# A minibinder at a strand edge of peptide deformylase

A tyrosine on an exposed strand of bacterial peptide deformylase lay at the center of the site studied here. The enzyme removes the formyl group from newly made proteins. Structures and binding outcomes alike came from computational prediction, and none was measured.

Target sequence: MAVRPIVLYGDPVLREKAKPVEKIDQAVKNLVADMTATLKNAKGLGLAAPQVGEPVRIFILDLSAVDLTESVRVFINPEIMETSGEVVLEEGCLSFPGIYQKINRPERVKMKATGLDGKSFTVYAGGMLARAMLHEFDHLEGKLFIDYFSPVSRALLKGKLKRLAAAL

Starting binder, 72 residues: QEEKIFLLLFGEEIKKMLEEAKKLNLKSDEELRKLLRKYAKKGFPKVSEEEFEEAAKYNVKKLRKILKKQSQ

Co-folded model of the target and the binder:
Amino acid sequence: MAVRPIVLYGDPVLREKAKPVEKIDQAVKNLVADMTATLKNAKGLGLAAPQVGEPVRIFILDLSAVDLTESVRVFINPEIMETSGEVVLEEGCLSFPGIYQKINRPERVKMKATGLDGKSFTVYAGGMLARAMLHEFDHLEGKLFIDYFSPVSRALLKGKLKRLAAAL
Amino acid sequence: QEEKIFLLLFGEEIKKMLEEAKKLNLKSDEELRKLLRKYAKKGFPKVSEEEFEEAAKYNVKKLRKILKKQSQ
């Protein structure tokens, strides 16, 4: 298990539509172990596989802050079943250091996914958990939280975004 | 083909539920399940009774553990 470099804005992998996981084999398990180490090192709430350079349909969340346990949950081939409500919450992203913005998204989500054990599960979530799930799901679609920014916000951040992309 | 259903509350909703459980000194599984149903229906009014009961198996145990830990 090793900490991997987190991919920053500008890398084309962040815009790829992630491929489904066909088989939960040792390579998938190793990737999840590395993502877990990477997320813990960065002290983040969630991480999607494209953010470590792997365009596969996997994201993880550190549920210890959410469900008051010390466990990371793995979402393989996630599917949004329903969403409801709207709420504006501030988001950041490990691929966009130092950039934070208030984003309007659904307040609640019903999401189905597969765990590392190959078994299906469904999560009904609200609040910050739903926000994190929707944010990470977007990464699997090649969608980034800057896609929600207003024209004014885009203009104000243009130089910073350009500098992030140039550092690659 | 095993499927698990989770109901995960977060932020102000979980704080409010925990405060209510403490104020009323709720300890039994039945009392905690009633409280959980109240908050689940408020947040997810379309959740079926079957889905709620499956989720409650997990969530009542978590709620009891949290309340026991905080009472120390």
């Amino acid at each position: 298990m090793a900490v991997r470099p987190i991919v920053l804005y500008g890398d084309p992998v962040l815009r790829e539509k992630a491929k489904p996981v066909e088989k939960i084999d040792q390579a998938v398990k190793n990737l999840v172990a590395d993502m877990t180490a990477t997320l813990k090192n960065a002290k983040g709430l969630g991480l999607a596989a494209p953010q470590v350079g792997e365009p596969v349909r996997i994201f993880i969340l550190d549920l210890s802050a959410v469900d008051l346990t010390e466990s990371v949950r793995v979402f393989i081939n996630p599917e949004i079943m329903e969403t409801s409500g709207e709420v504006v919450l501030e988001e950041g992203c490990l691929s966009f250091p130092g950039i934070y913005q208030k984003i309007n998204r659904p307040e609640r989500v019903k999401m189905k996914a597969t765990g590392l054990d190959g078994k299906s599960f469904t999560v009904y979530a609200g609040g910050m958990l739903a926000r994190a799930m929707l944010h990470e799901f977007d990464h699997l679609e090649g969608k980034l939280f800057i896609d929600y920014f207003s024209p004014v916000s885009r203009a104000l951040l243009k130089g910073k975004l350009k500098r992030l992309a140039a550092a690659l | 083909q095993e499927e698990k259903i989770f109901l995960l509350l977060f932020g102000e909703e979980i704080k409010k539920m925990l405060e209510e459980a403490k104020k009323l000194n709720l300890k039994s599984d039945e009392e905690l399940r009633k409280l959980l149903r109240k908050y689940a229906k408020k947040g997810f009014p379309k959740v079926s009774e079957e889905e709620f009961e499956e989720a409650a198996k997990y969530n009542v145990k978590k709620l009891r553990k949290i309340l026991k830990k905080q009472s120390q």

In the starting model, the binder's first strand paired with the target backbone at T122 and Y124, the central tyrosine. Binder residues I5, L7, F44, V47 and E51 gathered around that tyrosine, while F6 and L8 pointed toward target F121, V123 and L129. Each step introduced mutations into the template, the best design so far, and was judged against it.

## The surroundings of Y124

Step 1 was E3Q/V47S. Binder E3 had hydrogen-bonded to target T122, and V47, in a loop, had rested against target Y124. When the pair was modeled, the complex was destabilized. No reliable pose emerged. Serine offers little nonpolar surface to an aromatic ring, which may have mattered, but the lost charge at position 3 could also have contributed.

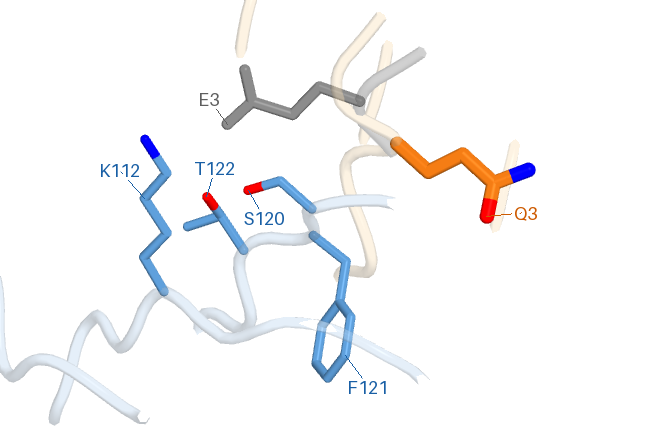
E3Q near target K112, S120, F121 and T122, with the old side chain in gray, the new one in orange and target residues in blue. Each close-up shows one of several predicted models, with close polar atoms joined by dashes; the text follows the consensus of the predictions, so the two can differ.

Step 2, I14A/V47E, changed the same valine beside target Y124, along with a first-helix isoleucine that had no persistent target contact. With these mutations adopted, the binder was predicted to bind more loosely. It could not be placed with confidence. A carboxylate is costly to shield from water against a ring, although shortening I14 might also have disturbed the binder's own packing.

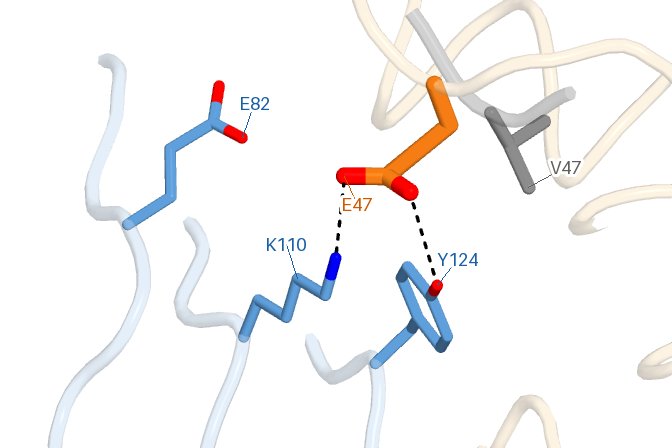
V47E with target E82, K110 and Y124.

Step 3 was F10M/K62F/I66F. Binder F10 had lain against target V66, M128 and L129. In the third helix, K62 had touched target T69 and formed a salt bridge with D67, while I66 had no regular partner. With the template as the baseline, the combination lowered predicted affinity. The pose was uncertain, and the cost of a flexible methionine could not be separated from that of adding bulky rings to the helix.

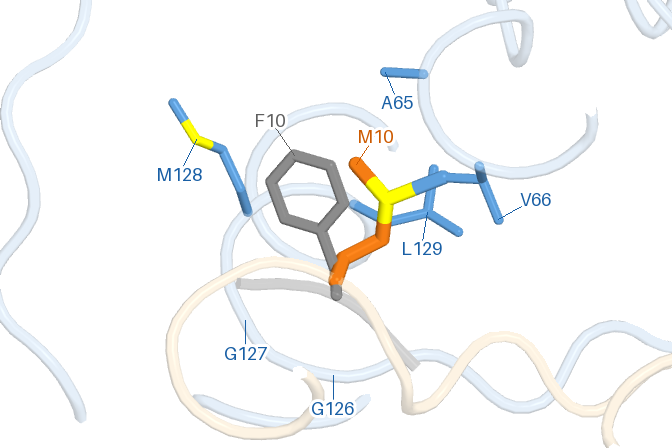
F10M with target A65, V66, G126, G127, M128 and L129.

Step 4 introduced K4S/E51W. Binder K4 had paired with target T122 through its backbone. E51, in the third helix, had formed a salt bridge with target K110 and both packed against and hydrogen-bonded to Y124. With these mutations, the complex was expected to be less stable. No dependable placement was found. Tryptophan cannot replace the charge pairing of glutamate, making E51W a plausible cause, though it was not tested alone.

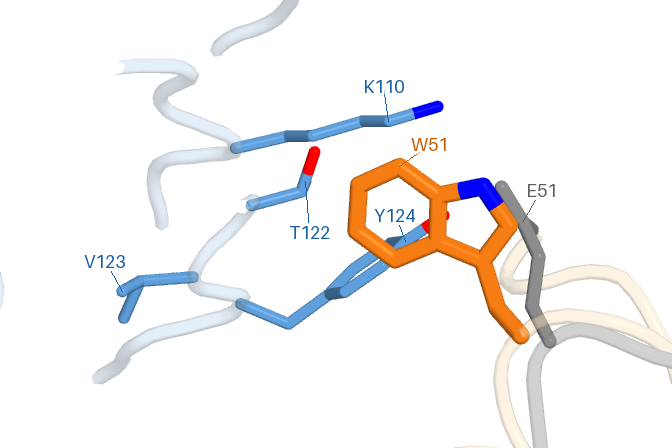
E51W, laid onto the earlier design's pose, with target K110, T122, V123 and Y124.

## The paired strand and its flanking loops

Step 5 was E2M/I5V. Binder E2 had only grazed target K119 and S120, and I5 had packed on Y124. When the variant was modeled, the stability of the complex was essentially unaffected, and the template was kept. M2 found no lasting partner, while V5 still reached Y124. Valine, like isoleucine, is β-branched and suits a strand, so the missing carbon apparently mattered little.

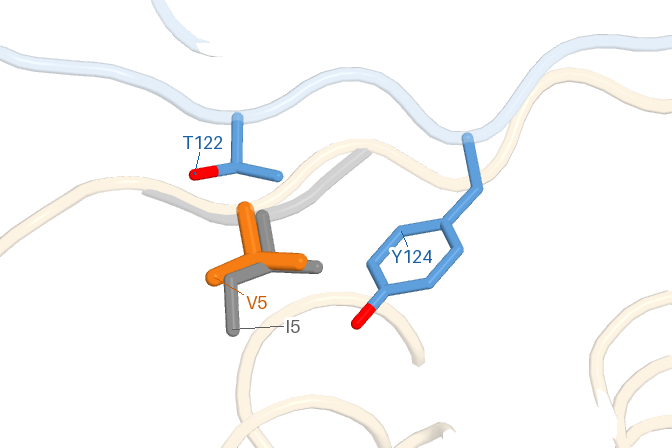
I5V with target T122 and Y124.

Step 6 combined E3V/L8R/F10Y. Binder E3 had hydrogen-bonded to target T122, L8 had packed on V123 and L129 while pairing with the Y124 backbone, and F10 had touched V66, M128 and L129. The resulting binder was predicted to hold the target more loosely. Its position was unresolved. Arginine seemed poorly suited to the nonpolar neighbors of position 8, but the other mutations may have shared the responsibility.

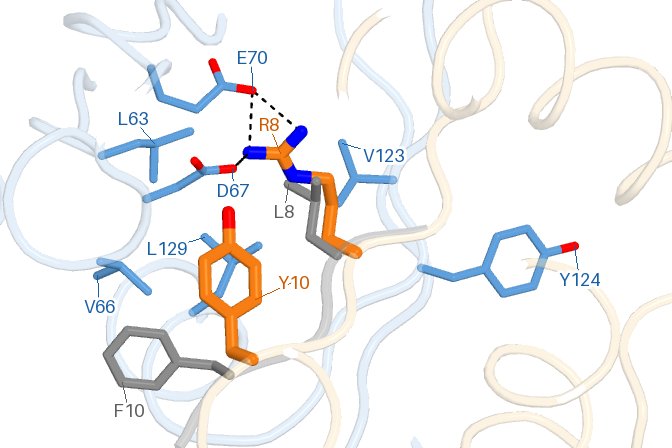
L8R and F10Y with target L63, V66, D67, E70, V123, Y124 and L129.

Step 7, K4Y/V47A, altered the binder lysine whose backbone met target T122 and the valine beside Y124. Relative to the template, it lowered computed affinity. Again no pose could be trusted. Tyrosine can make the same backbone bonds as lysine, whereas alanine has less reach than valine, so reduced cover for Y124 was a possible explanation.

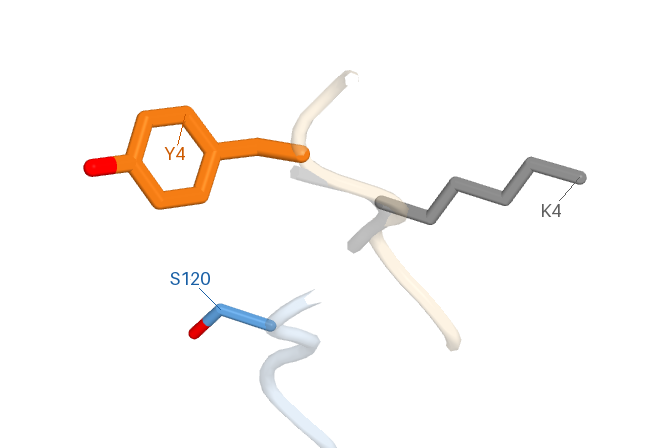
K4Y with target S120.

Step 8 was F10W/V47W, enlarging the binder residues that had faced the target's V66, M128 and L129 patch and Y124, respectively. With both tryptophans present, the complex was expected to be less stable. The model gave no clear binding arrangement. Either indole may have been too large for its space.

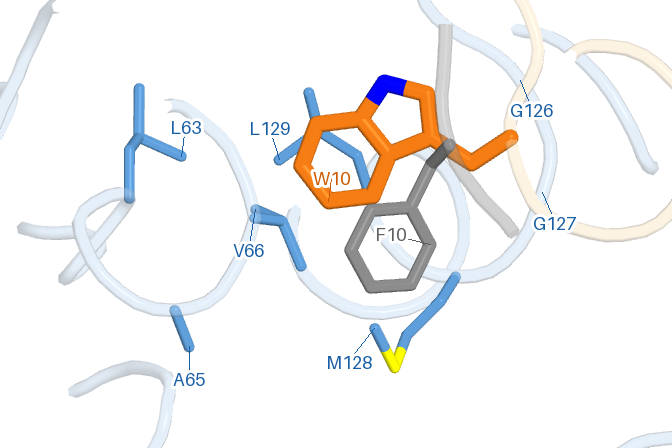
F10W with target L63, A65, V66, G126, G127, M128 and L129.

Step 9 was F10Y/K62A/I66L. Binder F10 had occupied that same patch, K62 had engaged target D67 and T69, and I66 had lacked a steady contact. When these mutations were modeled, the complex was about as stable as before, and the template was retained. Y10 now lay against target R108 and G126, A62 lost the lysine's contacts, and L66 brushed D67. The K62 salt bridge thus appeared dispensable here, unless the other changes compensated. The tolerance of F10Y also shifted suspicion in step 6 toward L8R or E3V.

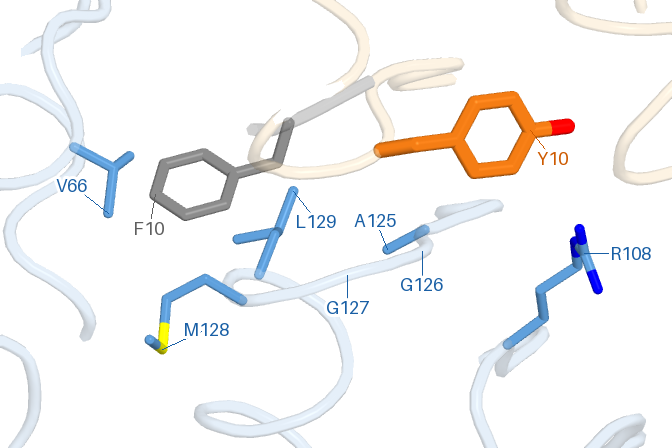
F10Y with target V66, R108, A125, G126, G127, M128 and L129.

## The surface around R73 and V123

Step 10 introduced F6Y/L8Y into the binder strand. F6 had packed on target R73 and F121, and L8 on V123 and L129, with both contributing backbone pairing. With the two tyrosines adopted, the binder was predicted to bind far more tightly, and it became the template.

The strand pairing was preserved. Y6 added contact with target V123. Y8 kept the leucine's partners, extended to L63 and E70, and hydrogen-bonded to E70 and R73. Binder F10 meanwhile left target V66 and L129 for E107, R108 and G126. Tyrosine probably suited position 8 because its ring could cover a nonpolar floor while its hydroxyl reached the charged rim. The new contacts pointed mainly to L8Y, but neither mutation was isolated.

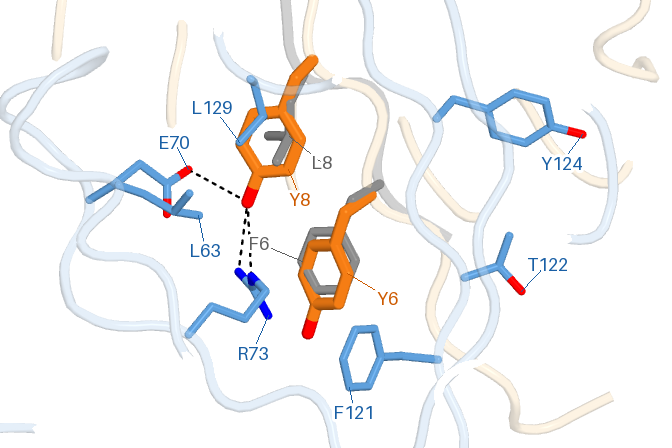
L8Y and F6Y with target L63, E70, R73, F121, T122, Y124 and L129.

Step 11 was Y6Q/F44K/I66Y. Binder Y6 had covered target R73, F121 and V123, the loop residue F44 had packed on R108, Y124 and A125, and I66 had grazed T69. Against the new template, the combination sharply lowered predicted affinity. No convincing pose remained. Removing two interface rings probably cost much of the packing, and K44 may also have been repelled by target R108.

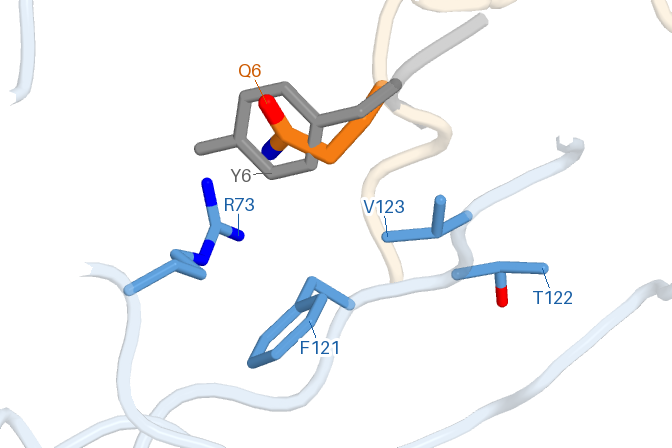
Y6Q with target R73, F121, T122 and V123.

## The R108 side and the strand ends

Step 12 was E3V/L7I/F44W. In the template, binder E3 had packed on target S120 and F121 and hydrogen-bonded to both the side chain and backbone of T122. L7 had lightly touched Y124, and F44 had lain against R108, Y124 and A125. With these mutations, the complex was expected to be much less stable.

V3 retained only a glancing contact with target S120. I7 packed on Y124 and W44 additionally reached V109, while binder F10 lost target E107. The added packing evidently did not offset the costs, which may have included the lost hydrogen bonds at position 3 and an awkward fit for the indole.

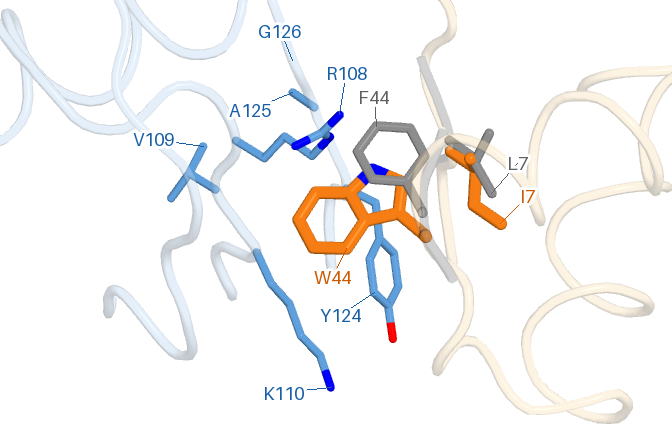
F44W and L7I with target R108, V109, K110, Y124, A125 and G126.

Step 13 was L7M/F10Q. Binder L7 had skimmed target Y124, and F10 had rested on E107, R108, G126 and G127. When the pair was modeled, the complex was destabilized. M7 packed on Y124, and binder K62 gained contact with target D67. Q10 hydrogen-bonded to E107 and stayed on the glycines but lost R108. An exposed hydrogen bond may have been a poor trade for a ring against arginine, although L7M could have contributed.

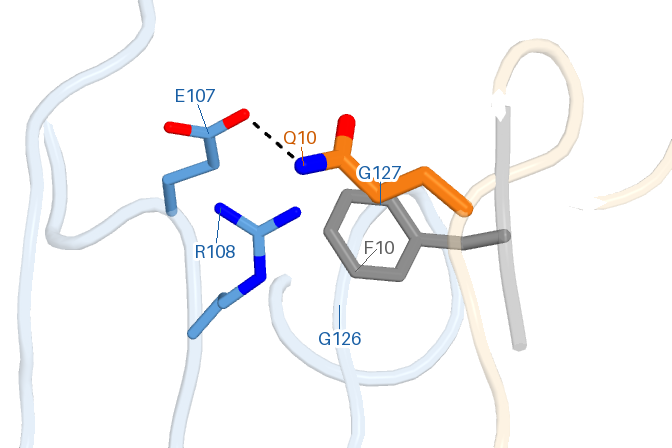
F10Q with target E107, R108, G126 and G127.

Step 14, E3Y/I66N, replaced the binder glutamate that engaged target S120, F121 and T122 and the isoleucine that brushed T69. This variant was predicted to bind more loosely. Y3 made only marginal contact with S120, and N66 grazed T69 much as before. Since the contacts changed chiefly at position 3, loss of the glutamate's interactions was the likelier cause.

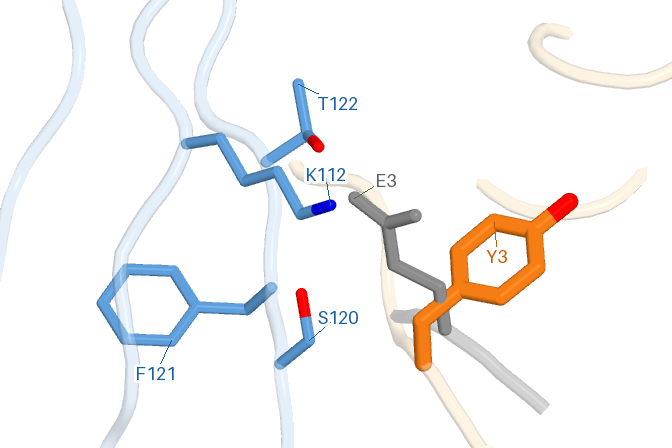
E3Y with target K112, S120, F121 and T122.

## The first helix and the loops around Y124

Step 15 was I14K/V47L. Binder I14 had no sustained target contact, and V47 had packed on target Y124. With the template as the baseline, the pair raised predicted affinity and was carried forward. K14 hydrogen-bonded to the backbone of target V66, and L47 remained on Y124. Binder I5 gained packing on target T122, and L7 settled against Y124. Lysine's reach and leucine's modest extra bulk could each have helped. A preference for a medium aliphatic residue at 47 would also fit the results with serine, glutamate, alanine and tryptophan, though none was tested alone.

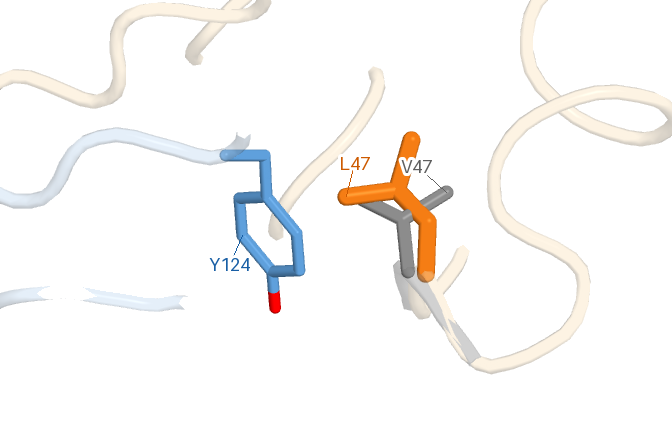
V47L with target Y124.

Step 16 was K4P/G11P/R64K. Binder K4 had paired with the target T122 backbone, while G11 in the first helix and R64 in the third had no stable target contacts. With these mutations, the complex was expected to be more stable, and the variant became the template.

P4 packed on target F121 and kept the backbone bond, which proline can accept through its carbonyl. P11 brushed G126, and K64 remained without a partner. Binder Y8 gained a backbone bond with target G126, and K14 formed a salt bridge with D67. E3 exchanged a hydrogen bond to T122 for a salt bridge with target K112, while I5 lost its T122 packing. The prolines may have stiffened the chain on either side of the strand in a favorable shape.

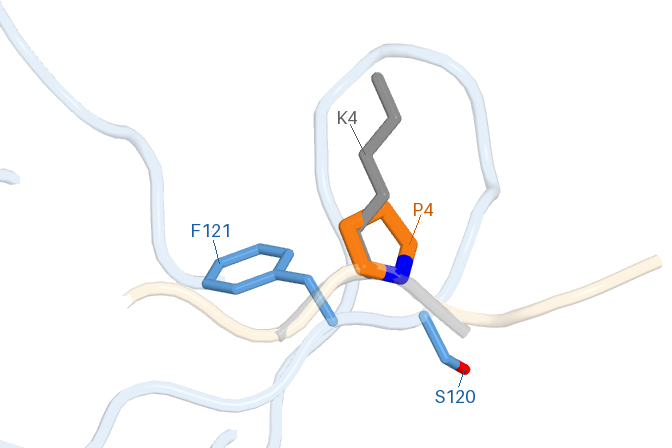
K4P with target S120 and F121.

Step 17 was I5V/F44W. Binder I5 had packed on target Y124, and F44 on R108, Y124 and A125. When the pair was modeled, the complex was destabilized. Both new residues kept those partners, but binder Y8 lost its backbone bond with target G126. Because I5V had been tolerated in step 5, albeit in an earlier template, F44W was the likelier cause. Its larger ring may have displaced the strand's end, consistent with the loss in step 12.

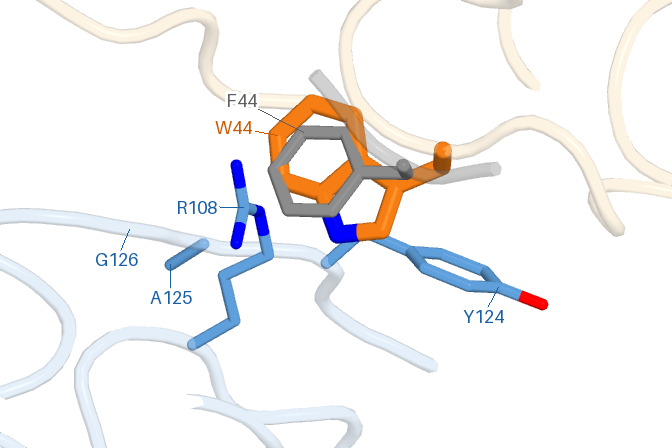
F44W with target R108, Y124, A125 and G126.

## The interface as a whole

The best design came from step 16 and carried K4P/F6Y/L8Y/G11P/I14K/V47L/R64K. It was predicted to bind far better than the start, with a confidently modeled interface.

Final sequence: QEEPIYLYLFPEEKKKMLEEAKKLNLKSDEELRKLLRKYAKKGFPKLSEEEFEEAAKYNVKKLKKILKKQSQ

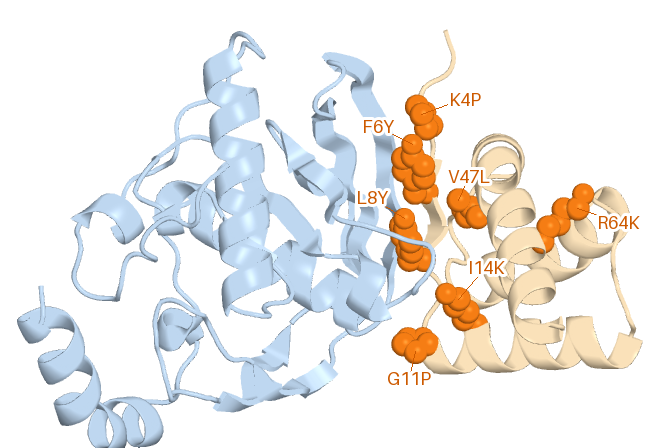
The final complex, with the target in pale blue, the binder in pale orange and side chains that differ from the start as orange spheres.

The predictions favored a binder strand paired with target T122, Y124 and G126, with prolines accommodated at flanking positions 4 and 11. On one face, they favored tyrosines at 6 and 8, covering target F121, V123, L63 and L129, with Y8 hydrogen-bonding to E70 and R73. On the other, they favored enclosing target Y124 with aliphatic residues at binder positions 5, 7 and 47 and phenylalanine at 44. A ring at position 10 suited the surface formed by target R108, G126 and G127.

Around this core, the best model paired binder E3 and E51 with target K112 and K110, respectively, and binder K14 and K62 with target D67. Binder Y58 and K62 also engaged target E70, although K62 had been replaceable in the starting design.

The predictions disfavored variants with tryptophan or lysine at 44, small, charged or very bulky residues at 47, arginine at 8, glutamine at 6 or 10, or replacement of the glutamates at 3 and 51. Because every step combined mutations, these single-position preferences remained inferences.